# A Minibinder Interface on an L7Ae-like Protein

The target is the 50S ribosomal protein L7Ae-like protein of Alkalibaculum sporogenes. Its binding site spans a helix, a neighbouring strand, the adjoining loops and the C-terminal end of the chain.

Target sequence: MLSMEKDKFLKFLGLCKKSGKLISGDYSVEKSIFNNRTKLLIIAEDSSADKVQKYTQLSSSYNIELITCLSKEELGCAIGRNVCAIIGITDINQKNKLLSLYQ

Starting binder, 90 residues: MSRRERLAELVRELAERMGDERQARNAVQNVKAFYLYVRREYARRGRADELSPPVALRAVREMARAAGDPLLGEPAVDDEFLLRVIRALQ

Co-folded model of the target and the binder:
Amino acid sequence: MLSMEKDKFLKFLGLCKKSGKLISGDYSVEKSIFNNRTKLLIIAEDSSADKVQKYTQLSSSYNIELITCLSKEELGCAIGRNVCAIIGITDINQKNKLLSLYQ
Amino acid sequence: MSRRERLAELVRELAERMGDERQARNAVQNVKAFYLYVRREYARRGRADELSPPVALRAVREMARAAGDPLLGEPAVDDEFLLRVIRALQ
């Protein structure tokens, strides 16, 4: 990911959080997946084996696009937390914007 | 050709094999997630130089199997294709 697009991506994640369309953490993200509300999964590059295995499987099973980027610290900071390994986006338009910045 | 462009070509190729662009994108992204974990673990253990594409392939396959990942078990996602994805990620 290019440095300038990384900053835009992180800033947009903050906006997603403020709009109520971003969920984070295992419990909340799993619940959103099972309720068919999650449109995009974002997993940190430095996530544990258990998280990588869990969310790749859920991504495939529920046909939810998954992207792997940034660190737990970077993702966490963007959404007002110390660290965050897993984020779900529940809005299709915000998903599409994030994917354009990810590329 | 950039890494992004190489991965995009691989996604298009897999999408033709599978008949499903979304599944192809998901499969390549899952390989990326597994590979990045494996690469980080080899580096943490001081073994980065041991992570050749064949070694990475075996480790990625092991993680996918343990996860029960249905896309990495698809016939179109064979070892030759996975090696090309892994080389593109290096």

All structures and outcomes here are model predictions, with no binding measured. Each round mutates the incumbent, the best binder so far, and is judged against it.

## The ends of the site

Round 1 changes arginine 40 to lysine and proline 70 to glutamine, which seems to hurt predicted binding badly. In the incumbent, Arg40 on helix 2 hydrogen-bonds to the backbone of target Asp46 and Ser47, while the binder's loop residue Pro70 rests against target Ser60. The variant cannot be placed reliably on the target, and the pair is discarded with neither mutation singled out.

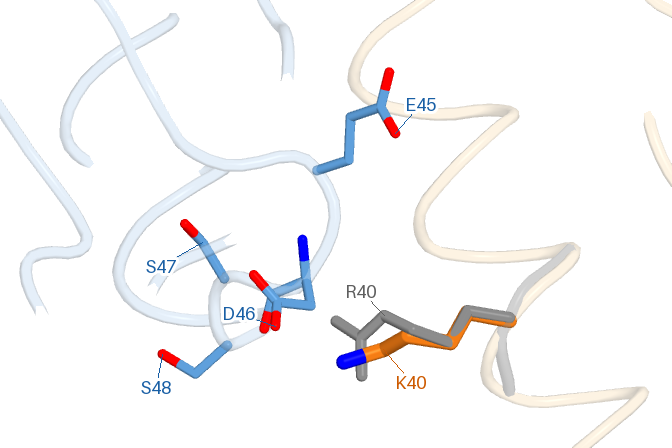
Arginine 40 to lysine near target Glu45, Asp46, Ser47 and Ser48, with the old side chain gray, the new one orange and target residues blue. Here and below, any dashes link polar atoms that lie close in one sampled model; the text counts only contacts that most of the models share.

Carrying tyrosine 37 to phenylalanine in round 2, the binder is predicted to attach less firmly. Both rings lie against target Ser48 and Ala49, so the contacts do not explain the loss. The hydroxyl may suit this partly polar edge, and tyrosine stays.

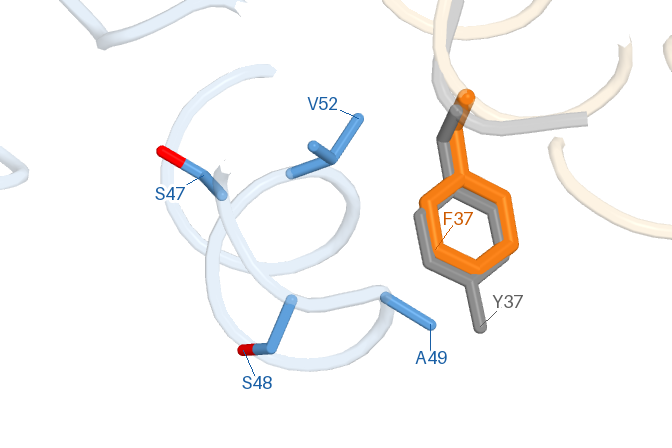
Tyrosine 37 to phenylalanine beside target Ser48 and Ala49.

In round 3, aspartate 69 to asparagine shifts predicted binding favorably. This loop position gives up its hydrogen bond to target Ser60, but binder Arg22 and Asn26 gain bonds to the target backbone at Asn63, Ile64 and Leu66. Removing the charge may let helix 2 settle better. The variant becomes the incumbent.

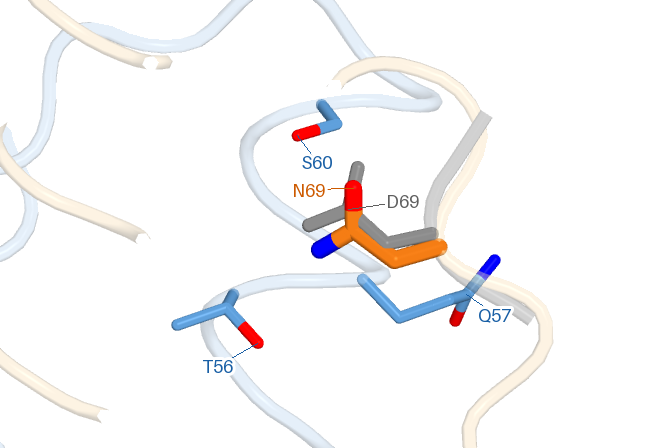
Aspartate 69 to asparagine near target Thr56, Gln57 and Ser60.

## Helix 2 along the target strand and helix

The round 4 variant, asparagine 26 to methionine with alanine 33 to threonine, may well bind less tightly in the model. Asn26 hydrogen-bonds to target Ser59 and the backbone of Ile64 and Leu66, whereas methionine merely lies against Asn63, Ile64 and Glu65. Binder Thr33 adds packing on target Val52 and Thr56 and a bond to Thr68. The lost polar contacts may outweigh these gains, but the effects are inseparable, and neither mutation is kept.

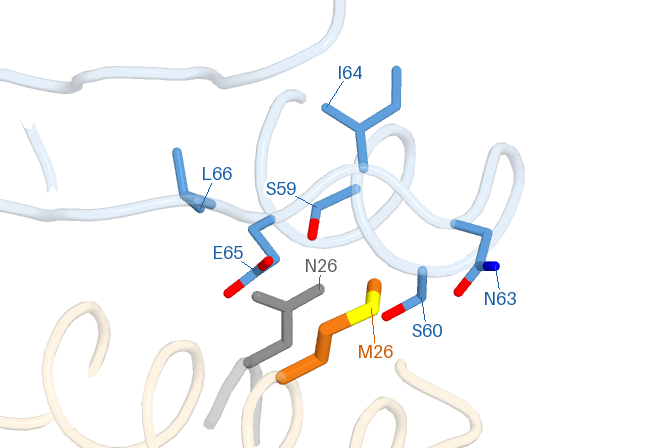
Asparagine 26 to methionine beside target Ser59, Asn63, Ile64, Glu65 and Leu66.

For round 5, the model says that glutamine 29 to asparagine with lysine 32 to arginine strengthens the interface. The shorter Asn29 trades contacts with target Ile67, Thr68 and Tyr102 for a hydrogen bond to the Leu66 backbone. Arg32 keeps lysine's bonds to target Tyr102 and the Thr68 backbone but loses the salt bridge to Glu45. Elsewhere, binder Asn26 switches to target Asn63, and binder Asn69 bonds to the target's Thr56 backbone. This rearrangement offers no simple explanation for the gain. Both mutations are carried forward.

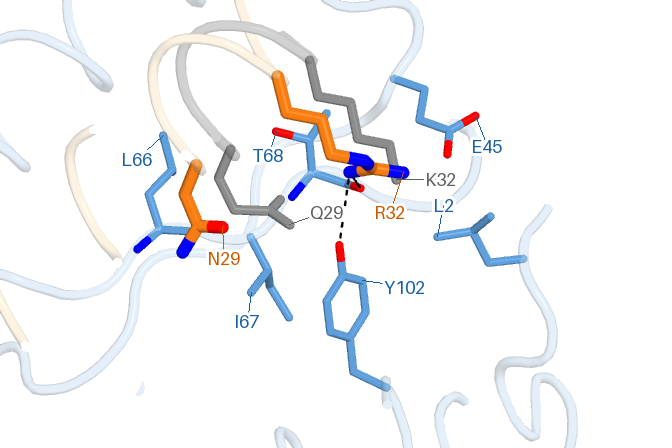
Glutamine 29 to asparagine and lysine 32 to arginine near target Glu45, Leu66, Thr68 and Tyr102.

Round 6, tyrosine 37 to asparagine with asparagine 69 to glutamine, seems to damage predicted binding severely. Asn37 bonds to the target's Ser47 backbone and touches Ala49 and Val52, but no longer covers Ser48. The longer Gln69 retains a bond to target Ser60 while losing the one to the Thr56 backbone. Either the missing ring or the altered reach could be responsible, and the incumbent stands.

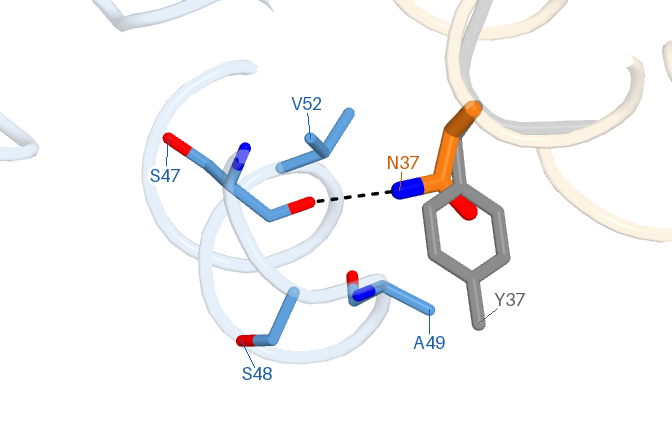
Tyrosine 37 to asparagine near target Ser47, Ser48, Ala49 and Val52.

With asparagine 30 to glutamine and alanine 33 to tyrosine in round 7, the binder is expected to attach far less firmly. Asn30 touches target Thr56 and bonds to Ser60, while Ala33 lies just at the reach of target Val52, Thr56, Leu66 and Thr68. The variant has no dependable binding arrangement, perhaps because the larger side chains crowd the centre of the interface. It is dropped.

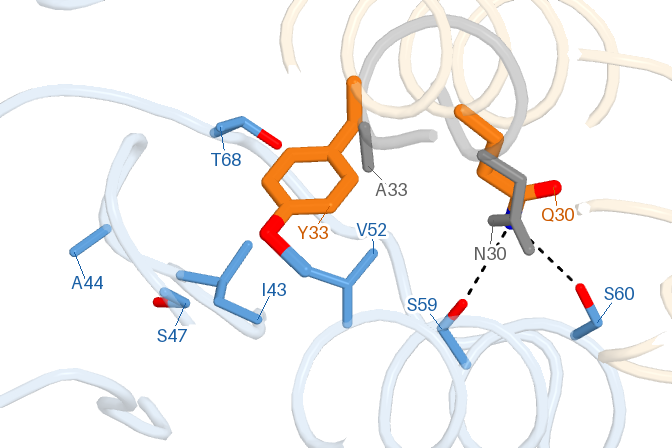
Asparagine 30 to glutamine and alanine 33 to tyrosine near target Val52, Ser59, Ser60 and Thr68.

## Around the target's Asn63 loop

Glutamine 23 to histidine, placed in the incumbent in round 8, leaves predicted binding about where it was. Glutamine grazes target Asn63 and histidine sits more fully against it, apparently to little benefit. Glutamine remains.

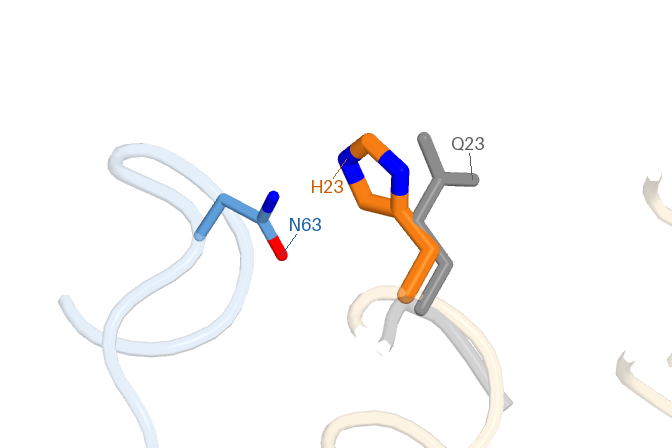
Glutamine 23 to histidine beside target Asn63.

Round 9's variant, arginine 22 to tyrosine with methionine 63 to leucine, may well bind much less tightly, by the model's estimate. Tyr22 removes a positive charge near target Lys95 and bonds to the backbone from Asn63 to Glu65. On binder helix 3, however, the branched Leu63 keeps only target Gln53, where methionine also covers Ala49 and Val52. Binder Asn26 also shifts from target Asn63 to Ser59. The lost packing is a plausible but unisolated cause, and the pair is rejected.

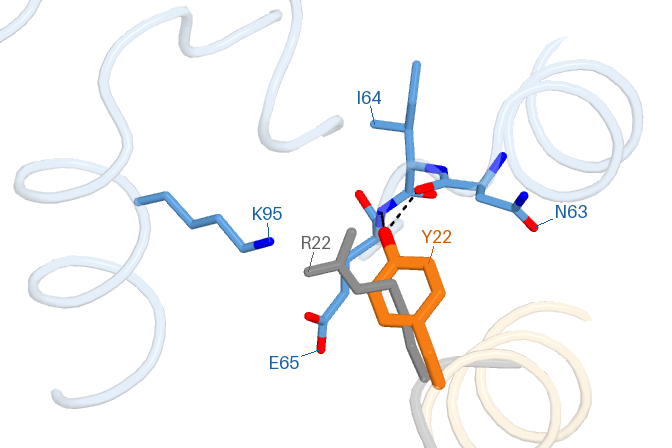
Arginine 22 to tyrosine near target Asn63, Ile64, Glu65 and Lys95.

In round 10, the model finds that asparagine 26 to arginine greatly weakens the interface. Arginine preserves the hydrogen bond to target Asn63 and adds packing there and on Ile64, but binder Arg22 loses its contact with Asn63. A long, charged side chain may disturb its neighbours here, so the incumbent is retained.

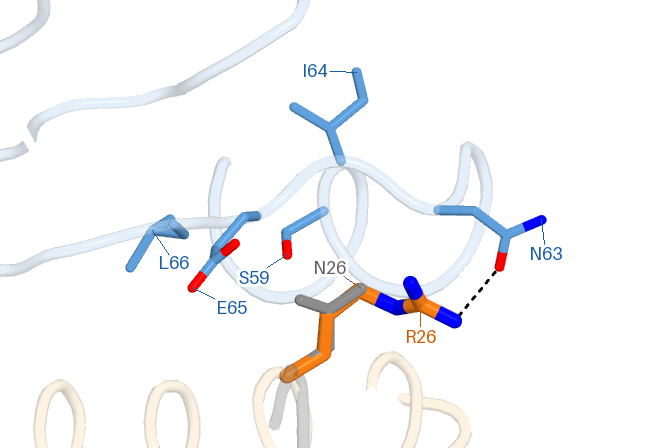
Asparagine 26 to arginine beside target Asn63 and Ile64.

Round 11 combines arginine 4 to lysine with asparagine 26 to leucine and seems to hurt predicted binding. Lys4, on helix 1, touches target Gln103 as arginine does. Leu26 lies against target Asn63 and Glu65, but its side chain cannot hydrogen-bond. This echoes the methionine variant, though both carry a second mutation. Neither change is adopted.

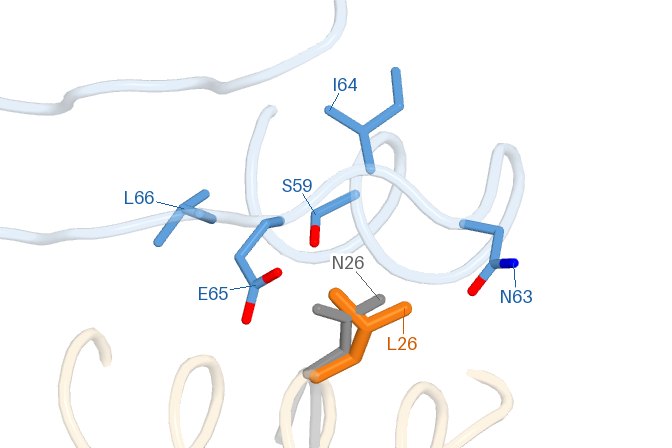
Asparagine 26 to leucine beside target Asn63 and Glu65.

Carrying asparagine 26 to proline in round 12, the binder is predicted to hold far less firmly. Proline makes no lasting target contact, binder Arg22 leaves target Asn63, and binder Asn69 loses its bond to target Ser60. Lacking a backbone amide hydrogen, proline may also distort helix 2. Asparagine stays.

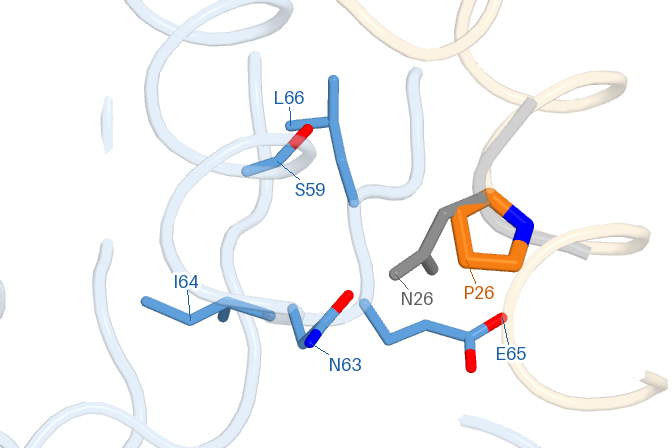
Asparagine 26 to proline near target Ser59, Asn63 and Glu65.

## The target helix and the rim

In round 13, phenylalanine 34 to leucine with glutamate 74 to serine moves predicted binding favorably. Phe34 spreads across target Val52, Gln53 and Thr56, whereas Leu34 rests on Val52 alone. Binder loop position 74 has no persistent target contact in either form. A smaller hydrophobic group may fit better, or removing the charge may help indirectly. The pair enters the incumbent together.

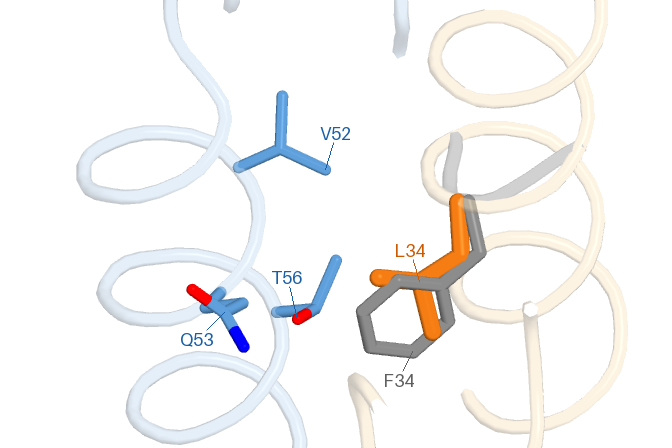
Phenylalanine 34 to leucine facing target Val52, Gln53 and Thr56.

Taken alone in round 14, proline 70 to glutamine may well bind about as tightly as the incumbent in the model. Proline sits on target Ser60 and Ser61, glutamine only brushes Ser60, and binder Asn69 loses its bond to the target's Thr56 backbone. This tolerance casts suspicion on Lys40 in round 1, although the background has since changed. Proline is kept.

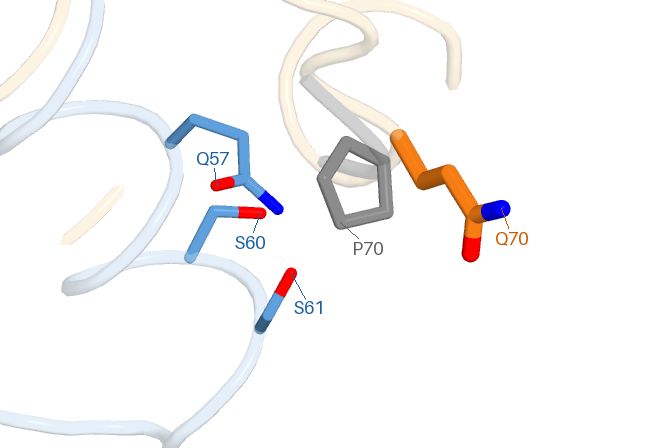
Proline 70 to glutamine near target Gln57, Ser60 and Ser61.

For round 15, the model says leucine 36 to methionine with alanine 66 to valine leaves the interface about as strong. Met36 keeps leucine's contact with target Thr68 and extends to Glu45, while binder position 66, on helix 3, scarcely reaches target Gln53 either way. Both positions appear to have room to spare, and the incumbent stands.

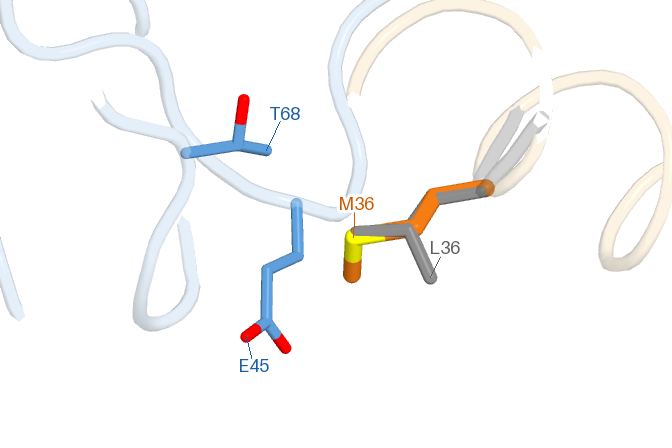
Leucine 36 to methionine beside target Glu45 and Thr68.

Round 16, arginine 4 to leucine, seems to do little to predicted binding. Leucine loses arginine's contact with target Gln103, suggesting that this peripheral contact contributes little. Arginine remains.

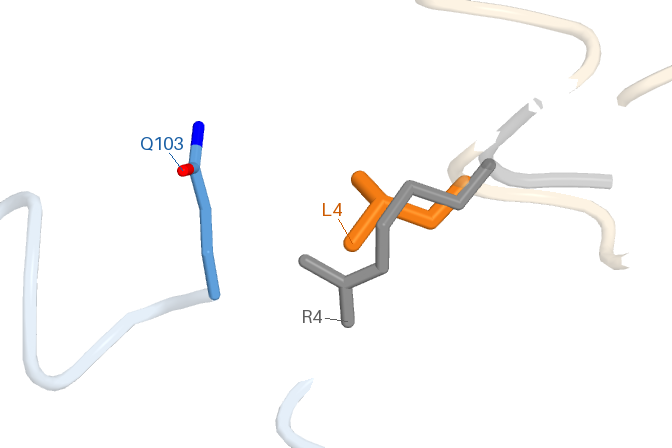
Arginine 4 to leucine near target Gln103.

## What the target asks of a binder

The best design is the round 13 incumbent, which carries Asn29, Arg32, Leu34, Asn69 and Ser74. It is predicted to bind far better than the start, with a confidently modelled interface.

Final sequence: MSRRERLAELVRELAERMGDERQARNAVNNVRALYLYVRREYARRGRADELSPPVALRAVREMARAAGNPLLGSPAVDDEFLLRVIRALQ

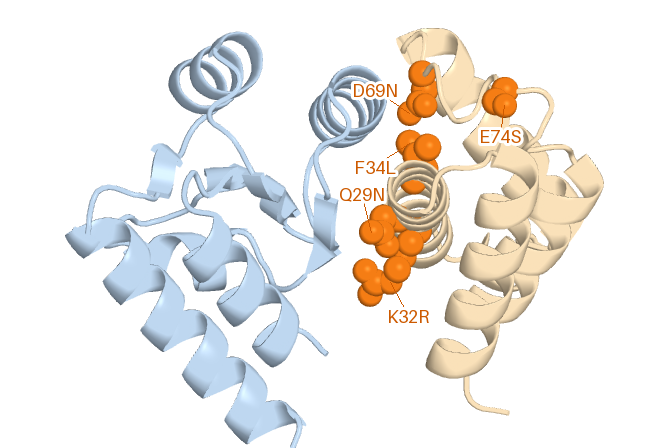
The final complex, with the target pale blue, the binder pale orange and side chains that differ from the start as orange spheres.

The predictions favor a binder helix that offers hydrogen bonds to the target's loops and strand. Binder Asn26 meets target Asn63, and every variant replacing it fares worse. Binder Asn29 and Arg32, favored as a pair, engage the target backbone at Leu66 and Thr68, with Arg32 also reaching Tyr102. Binder Arg25, never varied, forms a salt bridge with target Glu65, and Arg40 holds the backbone around Glu45 and Ser47.

Along the target helix, the favored binder places Tyr37 over Ser48 and Ala49, Leu34 on Val52, and Met63 against Ala49 and Gln53. Compact, neutral Asn30 and Asn69 serve the target's polar stretch from Thr56 to Ser60. Binder positions 4, 23, 36, 66 and 70 tolerate some substitution.

The predictions most directly disfavor arginine or proline at binder position 26, phenylalanine at 37 and aspartate at 69. Paired mutations also counsel against hydrophobic residues at 26, added bulk at 30 and 33, and replacing Arg40 or Met63. Additional contacts alone are a poor guide to predicted binding on this surface.